Designing a minibinder against an archaeal Archease protein

A binder at this site has to reconcile several kinds of chemistry: an acidic loop, a cluster of small polar side chains, and scattered aromatic and aliphatic groups. The target was an Archease domain-containing protein from Archaea, possibly a single domain of it. All structures and binding effects here, however believable, were computed and not measured.

Target sequence: MFETFEHKADVGVRGKGNTIESAFEECAKAMISVMVDINSIEPKKSHVIKIKSTDESTLLINFLNELLFLKDKKKMIYSKFRVNIEENMNEDDLKEFNLKATCFGEKIDLKKHEFLVDVKAATYSQLKVKQENKTFVAQCIVDV

Starting binder: SILREKLSTIFKMHKRLRRWVDEADQADPDDPSDEAQAKRREIKNLAGGVRWAINQLMASPYYAQASPADKARLQAALRDAEVTIERFKGQ

Co-folded model of the target and the binder:
Amino acid sequence: MFETFEHKADVGVRGKGNTIESAFEECAKAMISVMVDINSIEPKKSHVIKIKSTDESTLLINFLNELLFLKDKKKMIYSKFRVNIEENMNEDDLKEFNLKATCFGEKIDLKKHEFLVDVKAATYSQLKVKQENKTFVAQCIVDV
Amino acid sequence: SILREKLSTIFKMHKRLRRWVDEADQADPDDPSDEAQAKRREIKNLAGGVRWAINQLMASPYYAQASPADKARLQAALRDAEVTIERFKGQ
Repeated sequence: MFETFEHKADVGVRGKGNTIESAFEECAKAMISVMVDINSIEPKKSHVIKIKSTDESTLLINFLNELLFLKDKKKMIYSKFRVNIEENMNEDDLKEFNLKATCFGEKIDLKKHEFLVDVKAATYSQLKVKQENKTFVAQCIVDV
Repeated sequence: SILREKLSTIFKMHKRLRRWVDEADQADPDDPSDEAQAKRREIKNLAGGVRWAINQLMASPYYAQASPADKARLQAALRDAEVTIERFKGQ
């Protein structure tokens, strides 16, 4: 008898802050924490990410997926983030959000970093970036 | 109107997506360079943005006000975005 079964549910990640930038920073920390104890990641090397989108909500998805790209292809994992977001008009007369993130972390060391699960992608499911009163919320479902 | 502005934005995004996909069709699809890989991720990201914007409009109260021609154009753009996302899935 052969079988396969679904053994994991998708996980929601959410960040909150008094700015959209801090909400993005906290959401990134939430995603990293799904995979590994974030306190095991020393913030000793920095890397700058530049991401753009025409919408603040999809900007979050693009940012989170770039972090996963760096994990998978460059074997880097980050625990601290400094996000700046600027709104501009692009050459196609479209509103464009430009995210610059300075990410602090280190090369993955499997003896130091115990990965519990892998996050495969940030998805558009339950994607939300909005201000509720004075609190910004950034969230989505990640595929594990 | 709000509907007209949303349609204009979506169709500009879709036109940009078509331009970027055409450029990718003229390039080596297996170019391993960091620049080529980054561009493929950008195309996938833009396609995701087109799909998101269309889905948000279709879920809104404004969609009922769209003409049949605009609805057909949105569905075609949505299908194109989904095909593009699948094509660039591994990026």

The 91-residue binder engaged through two helices. Helix 1 faced the target's acidic stretch from Glu91 to Glu96 and rested its own Met13 on target Thr54 and Leu94, while helix 2 ran from target Lys74 past Asn62 to Tyr124. Each round mutated the best design so far, the reference.

Round 1 made Leu46→Phe/Met58→Arg in helix 2, where neither residue had a persistent target contact. The variant ranked far lower and could not be placed reliably. Lost contacts do not explain this.

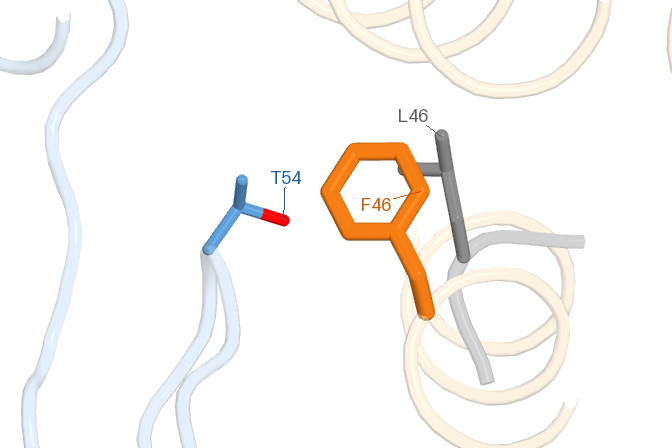
Leu46→Phe overlaid on the reference pose near target Thr54, with the old side chain gray, the new orange and the target blue. Here and below, any dashes link polar atoms that lie close in one sampled model; the text counts only contacts that most of the models share.

Round 2 tried Gly49→Leu/Arg51→Gln/Trp52→Leu in helix 2. Gly49 had grazed target Thr58 and Tyr124, Arg51 had grazed Tyr124, and Trp52 had lain against Ser57, Thr58, Tyr124 and Leu127. Predicted affinity decreased sharply, with no convincing binding mode. Losing the aromatic ring may have contributed.

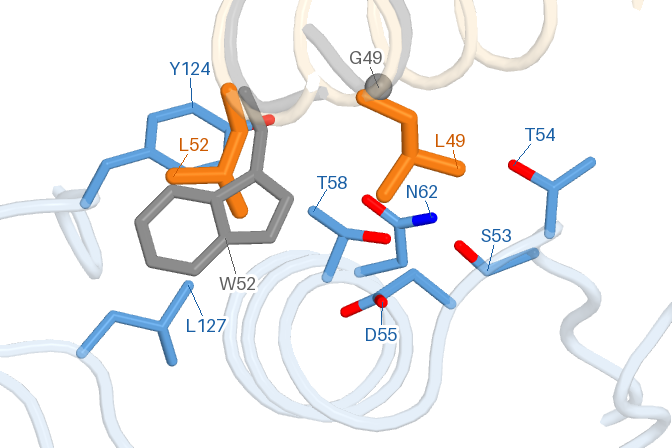
Trp52→Leu and Gly49→Leu overlaid on the reference pose near target Thr58, Tyr124 and Leu127.

Round 3 introduced Lys12→Pro/Gly49→Ala. Lys12, in helix 1, had paired with target Asp93 and leaned on Leu94. The design ranked far lower, its placement uncertain. Proline removes the charge and probably disturbs the helix, though the alanine may share the blame.

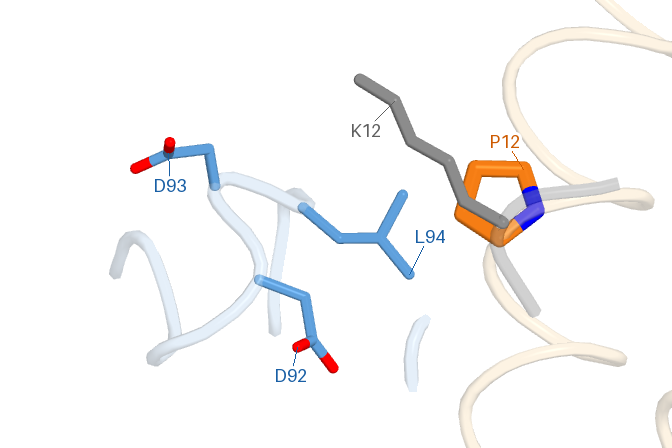
Lys12→Pro beside target Asp92, Asp93 and Leu94.

Round 4 combined Gly49→Glu/Trp52→Tyr/Ala64→Arg, changing the glycine and tryptophan near target Thr58 and a noncontacting alanine in helix 3. Predicted affinity increased greatly, and this became the reference. Glu49 hydrogen-bonded to target Ser53, Thr54 and Asn62, including the Thr54 backbone, and fitted against Ser53 and Thr58. Tyr52 still covered target Thr58, Tyr124 and Leu127, while Arg64 stayed out of contact. In helix 1, Arg19 gained a salt bridge to target Glu91, and Arg16 approached the like-charged target Lys52. A carboxylate accepting hydrogen bonds from clustered donors is the likeliest source of the gain, although no mutation was isolated.

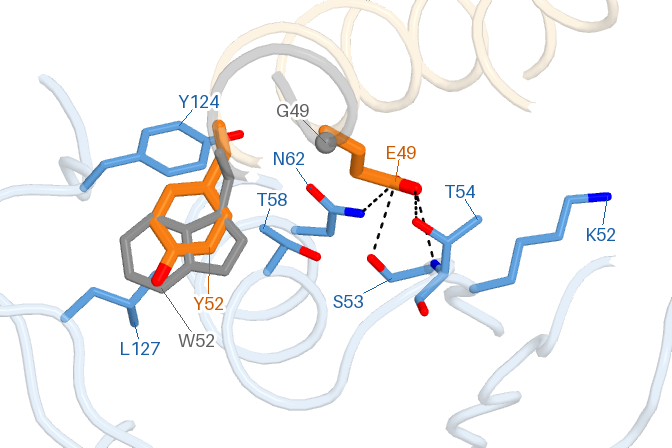
Trp52→Tyr and Gly49→Glu with target Ser53, Thr54, Asn62 and Tyr124.

Round 5 made Gln37→Ser/Ala81→Gly, in helices 2 and 4, at positions without lasting target contacts. It ranked higher and was carried forward as the reference. Ser37 only brushed target Phe69 and Gly81 engaged nothing, so these contacts offer little explanation.

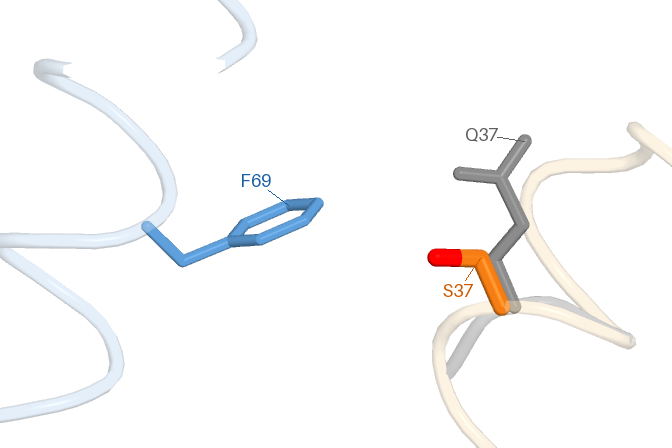
Gln37→Ser near target Phe69.

Round 6 tested Glu42→Ile/Glu49→Ile in helix 2. Glu42 had skimmed target Lys52, whereas Glu49 held the polar cluster. The pair was predicted to diminish binding severely, and no dependable pose emerged. Isoleucine's side chain cannot hydrogen-bond, which probably left the cluster unsatisfied.

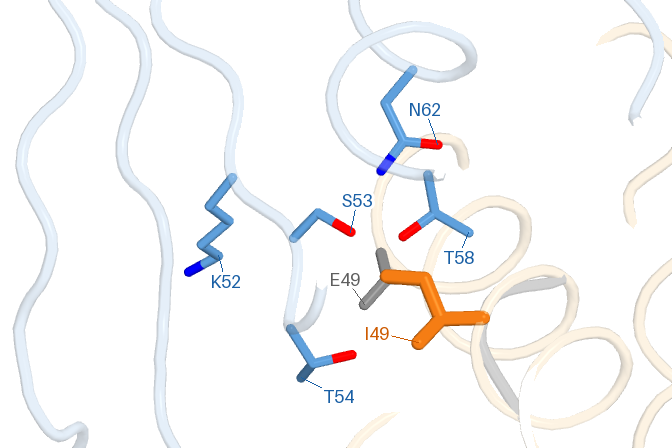
Glu49→Ile overlaid on the reference pose near target Ser53, Thr54 and Asn62.

Round 7 brought Arg41→Phe/Glu42→Arg/Tyr52→Leu. Arg41, in helix 2, had formed a salt bridge with target Glu66 and rested on Phe69; Tyr52 by now touched target Ser57 as well as Thr58, Tyr124 and Leu127. The variant ranked far lower and lacked a credible pose. The lost ion pair, the missing ring at position 52, or repulsion between Arg42 and target Lys52 could each be responsible.

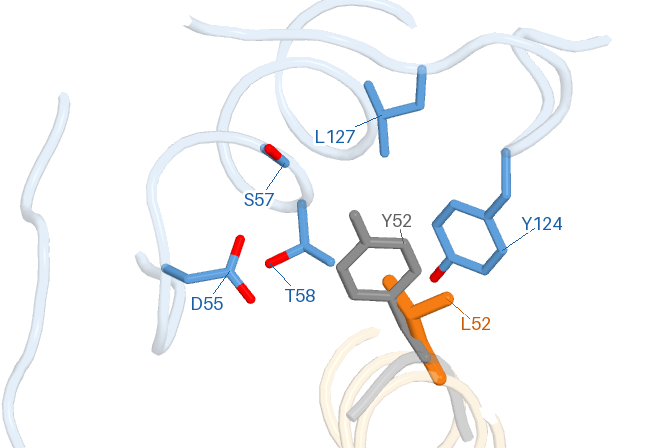
Tyr52→Leu with target Ser57, Thr58, Tyr124 and Leu127.

Round 8 made Thr9→Ser/Arg16→Tyr/Gln91→Glu. Arg16 had formed salt bridges with target Glu91, Asp92 and Glu96, Thr9 had grazed target Leu94, and the binder's terminal Gln91 had been free. Predicted affinity decreased steeply. Tyr16 merely skimmed target Asn90 and Asp92, Ser9 kept its light contact, and the new glutamate brushed target Phe69. Packing also lapsed between Lys12 and target Leu94, and between Tyr52 and target Ser57. A neutral ring presumably could not replace a cation among those carboxylates.

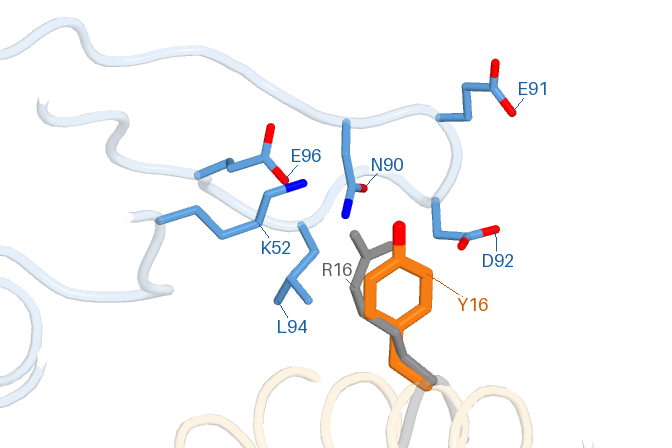
Arg16→Tyr beside target Glu91, Asp92 and Glu96.

Round 9, Arg16→Leu/Glu49→Leu/Tyr52→Arg, changed the residues facing the acidic loop, the polar cluster and target Tyr124. It ranked far lower, with no trustworthy arrangement of the complex, plausibly because all three patches lost their matching chemistry.

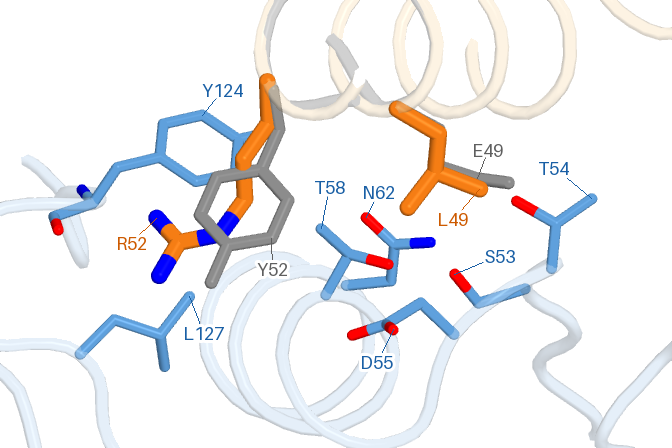
Glu49→Leu and Tyr52→Arg overlaid on the reference pose near target Thr54, Thr58 and Tyr124.

Round 10 tried Arg19→Lys/Glu49→Asp, altering the partners of target Asp92 and the polar cluster. Predicted affinity decreased. Asp49 retained the hydrogen bonds and added one to target Thr58 in place of packing there, but Lys19 found no stable partner and Arg16 stopped leaning on target Asp92. The cost may therefore have arisen in helix 1 as much as from the shorter acid.

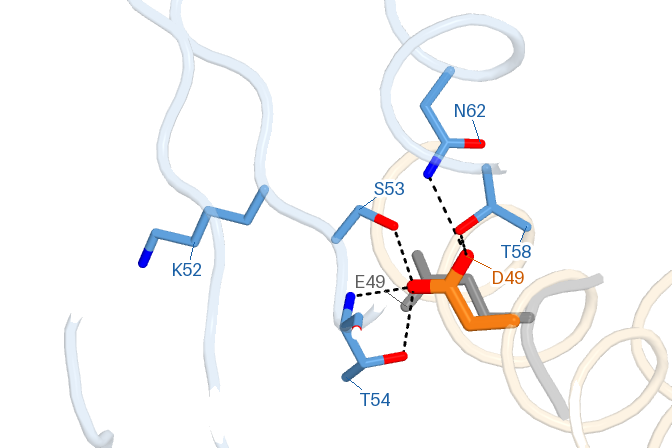
Glu49→Asp with target Ser53, Thr54, Thr58 and Asn62.

Round 11 placed Ser37→Gln/Lys44→Tyr/Gly48→Arg along helix 2. Ser37 and Gly48 had lightly touched target Phe69 and Tyr124 respectively, and Lys44 had no regular partner. The design ranked far lower. Arg48 lay against target Tyr124, Gln37 and Tyr44 were unengaged, and Tyr52 lost target Ser57. Bulk at position 48 may have nudged the helix out of place.

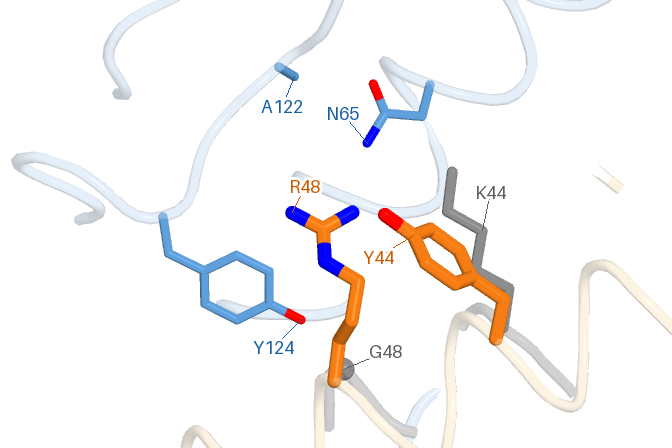
Gly48→Arg and Lys44→Tyr near target Asn65, Ala122 and Tyr124.

Round 12 made Arg41→His/Glu49→Asn, at the salt bridge to target Glu66 and at the polar cluster. This was predicted to diminish binding greatly. His41 stayed on target Phe69 but offered Glu66 only a hydrogen bond, and Asn49 hydrogen-bonded to target Ser53 alone. The Gly48 backbone gained a bond to target Tyr124, while Arg16 and Tyr52 lost some packing. Neutral polar groups seemed poor substitutes for charges at one or both positions.

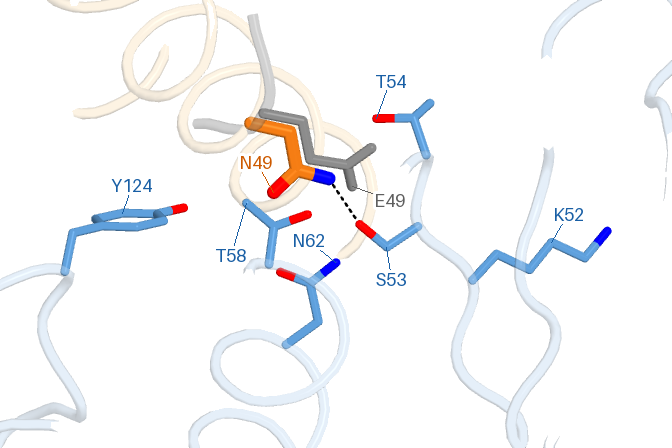
Glu49→Asn with target Ser53, Thr54, Thr58 and Asn62.

Round 13 tested Glu49→Gly/Tyr52→Trp/Pro68→Gly, restoring two starting residues near target Thr58 and replacing a noncontacting proline in helix 4. It ranked lower. Trp52 covered the same target residues as tyrosine and Gly68 stayed clear, but position 49 lost its hydrogen bonds and Arg16 its packing against target Asp92. This suggests that the glutamate mattered more than the choice of ring.

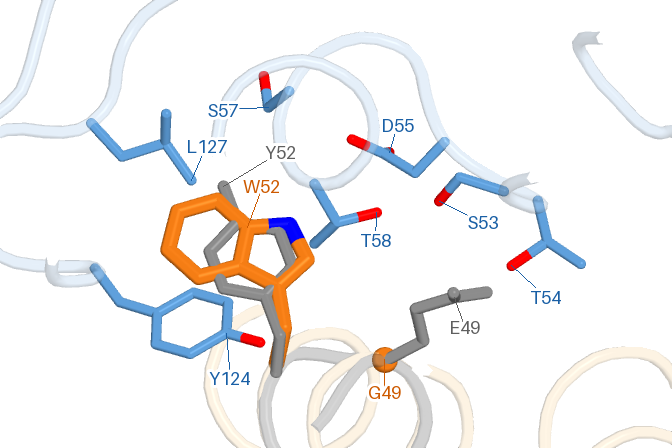
Tyr52→Trp and Glu49→Gly with target Ser53, Thr58, Tyr124 and Leu127.

Round 14 introduced Arg19→Ile/Asp34→Asn/Glu49→His. Arg19 had paired with target Asp92, and Asp34, in helix 2, with target Lys74. Predicted affinity decreased heavily, and the binder's position was unresolved. Removing both ion pairs along with the carboxylate at the polar cluster probably cost too much.

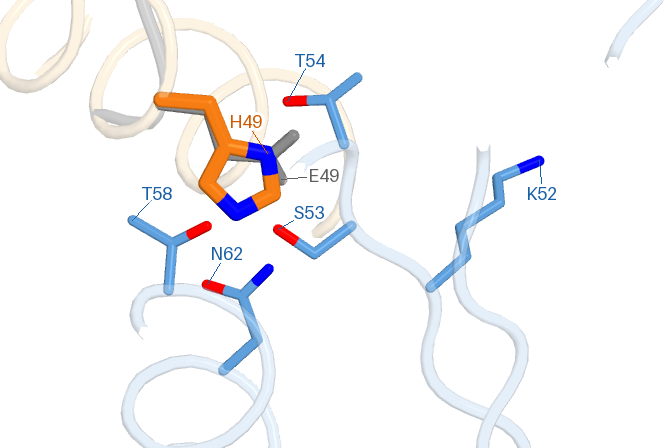
Glu49→His overlaid on the reference pose near target Ser53, Thr54 and Asn62.

Round 15 made Lys12→Arg/Asn45→His. Lys12 had been salt-bridged to target Asp93, and Asn45, in helix 2, had rested on target Asn62. The variant ranked far lower. Arg12 remained on target Leu94 but traded the salt bridge for hydrogen bonds to the Asp92 and Asp93 backbone. His45 still met target Asn62, while Tyr52 lost target Ser57. Either larger side chain may have shifted the fit.

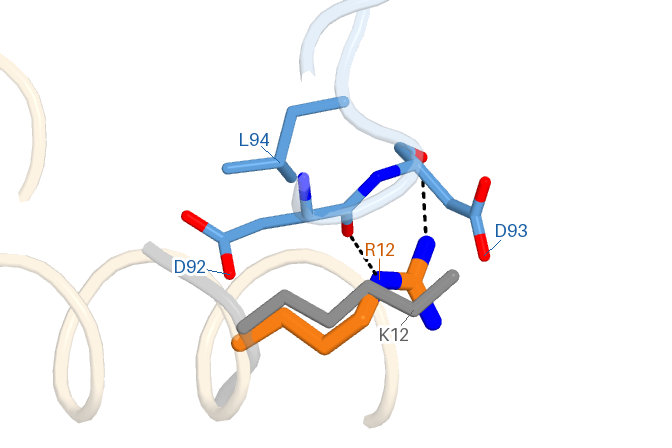
Lys12→Arg beside target Asp92, Asp93 and Leu94.

Round 16 tried Glu49→Phe/Tyr52→Leu/Gln91→Arg, changing both residues that lay against target Thr58 and the free terminus. It was predicted to diminish binding drastically and gave no reliable pose. Phenylalanine probably suited the polar cluster badly, and leucine may have covered too little surface.

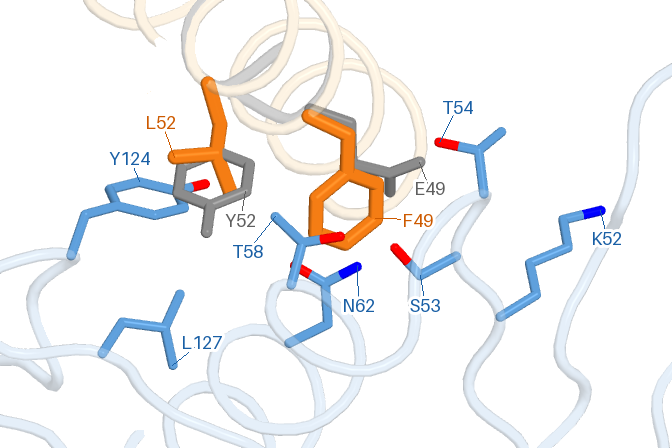
Glu49→Phe and Tyr52→Leu overlaid on the reference pose near target Thr58, Asn62 and Tyr124.

The best design was that of round 5, carrying Gln37→Ser/Gly49→Glu/Trp52→Tyr/Ala64→Arg/Ala81→Gly. It ranked far higher than the start, with a confidently predicted interface.

Final binder: SILREKLSTIFKMHKRLRRWVDEADQADPDDPSDEASAKRREIKNLAGEVRYAINQLMASPYYRQASPADKARLQAALRDGEVTIERFKGQ

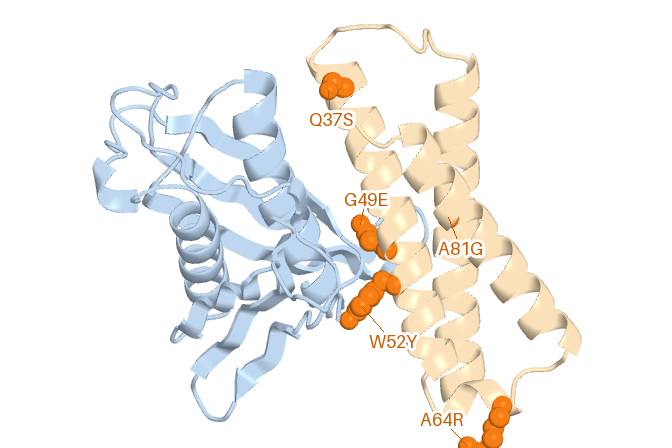
The final complex, with the target pale blue, the binder pale orange and the mutated side chains as orange spheres.

For this target, the predictions favor a glutamate at binder position 49, reaching target Ser53, Thr54 and Asn62, and an aromatic ring at 52 against target Thr58, Tyr124 and Leu127. On helix 1 they favor Lys12, Arg16 and Arg19 facing the acidic loop, with hydrophobic Met13 alongside. On helix 2 they favor keeping Asp34 and Arg41 opposite target Lys74 and Glu66, and Asn45 against target Asn62. They argue against hydrophobic or neutral residues at 49, leucine or arginine at 52, bulk at 48, proline in helix 1, and assuming that lysine and arginine are interchangeable. Because every round changed several residues, each of these preferences remains an inference.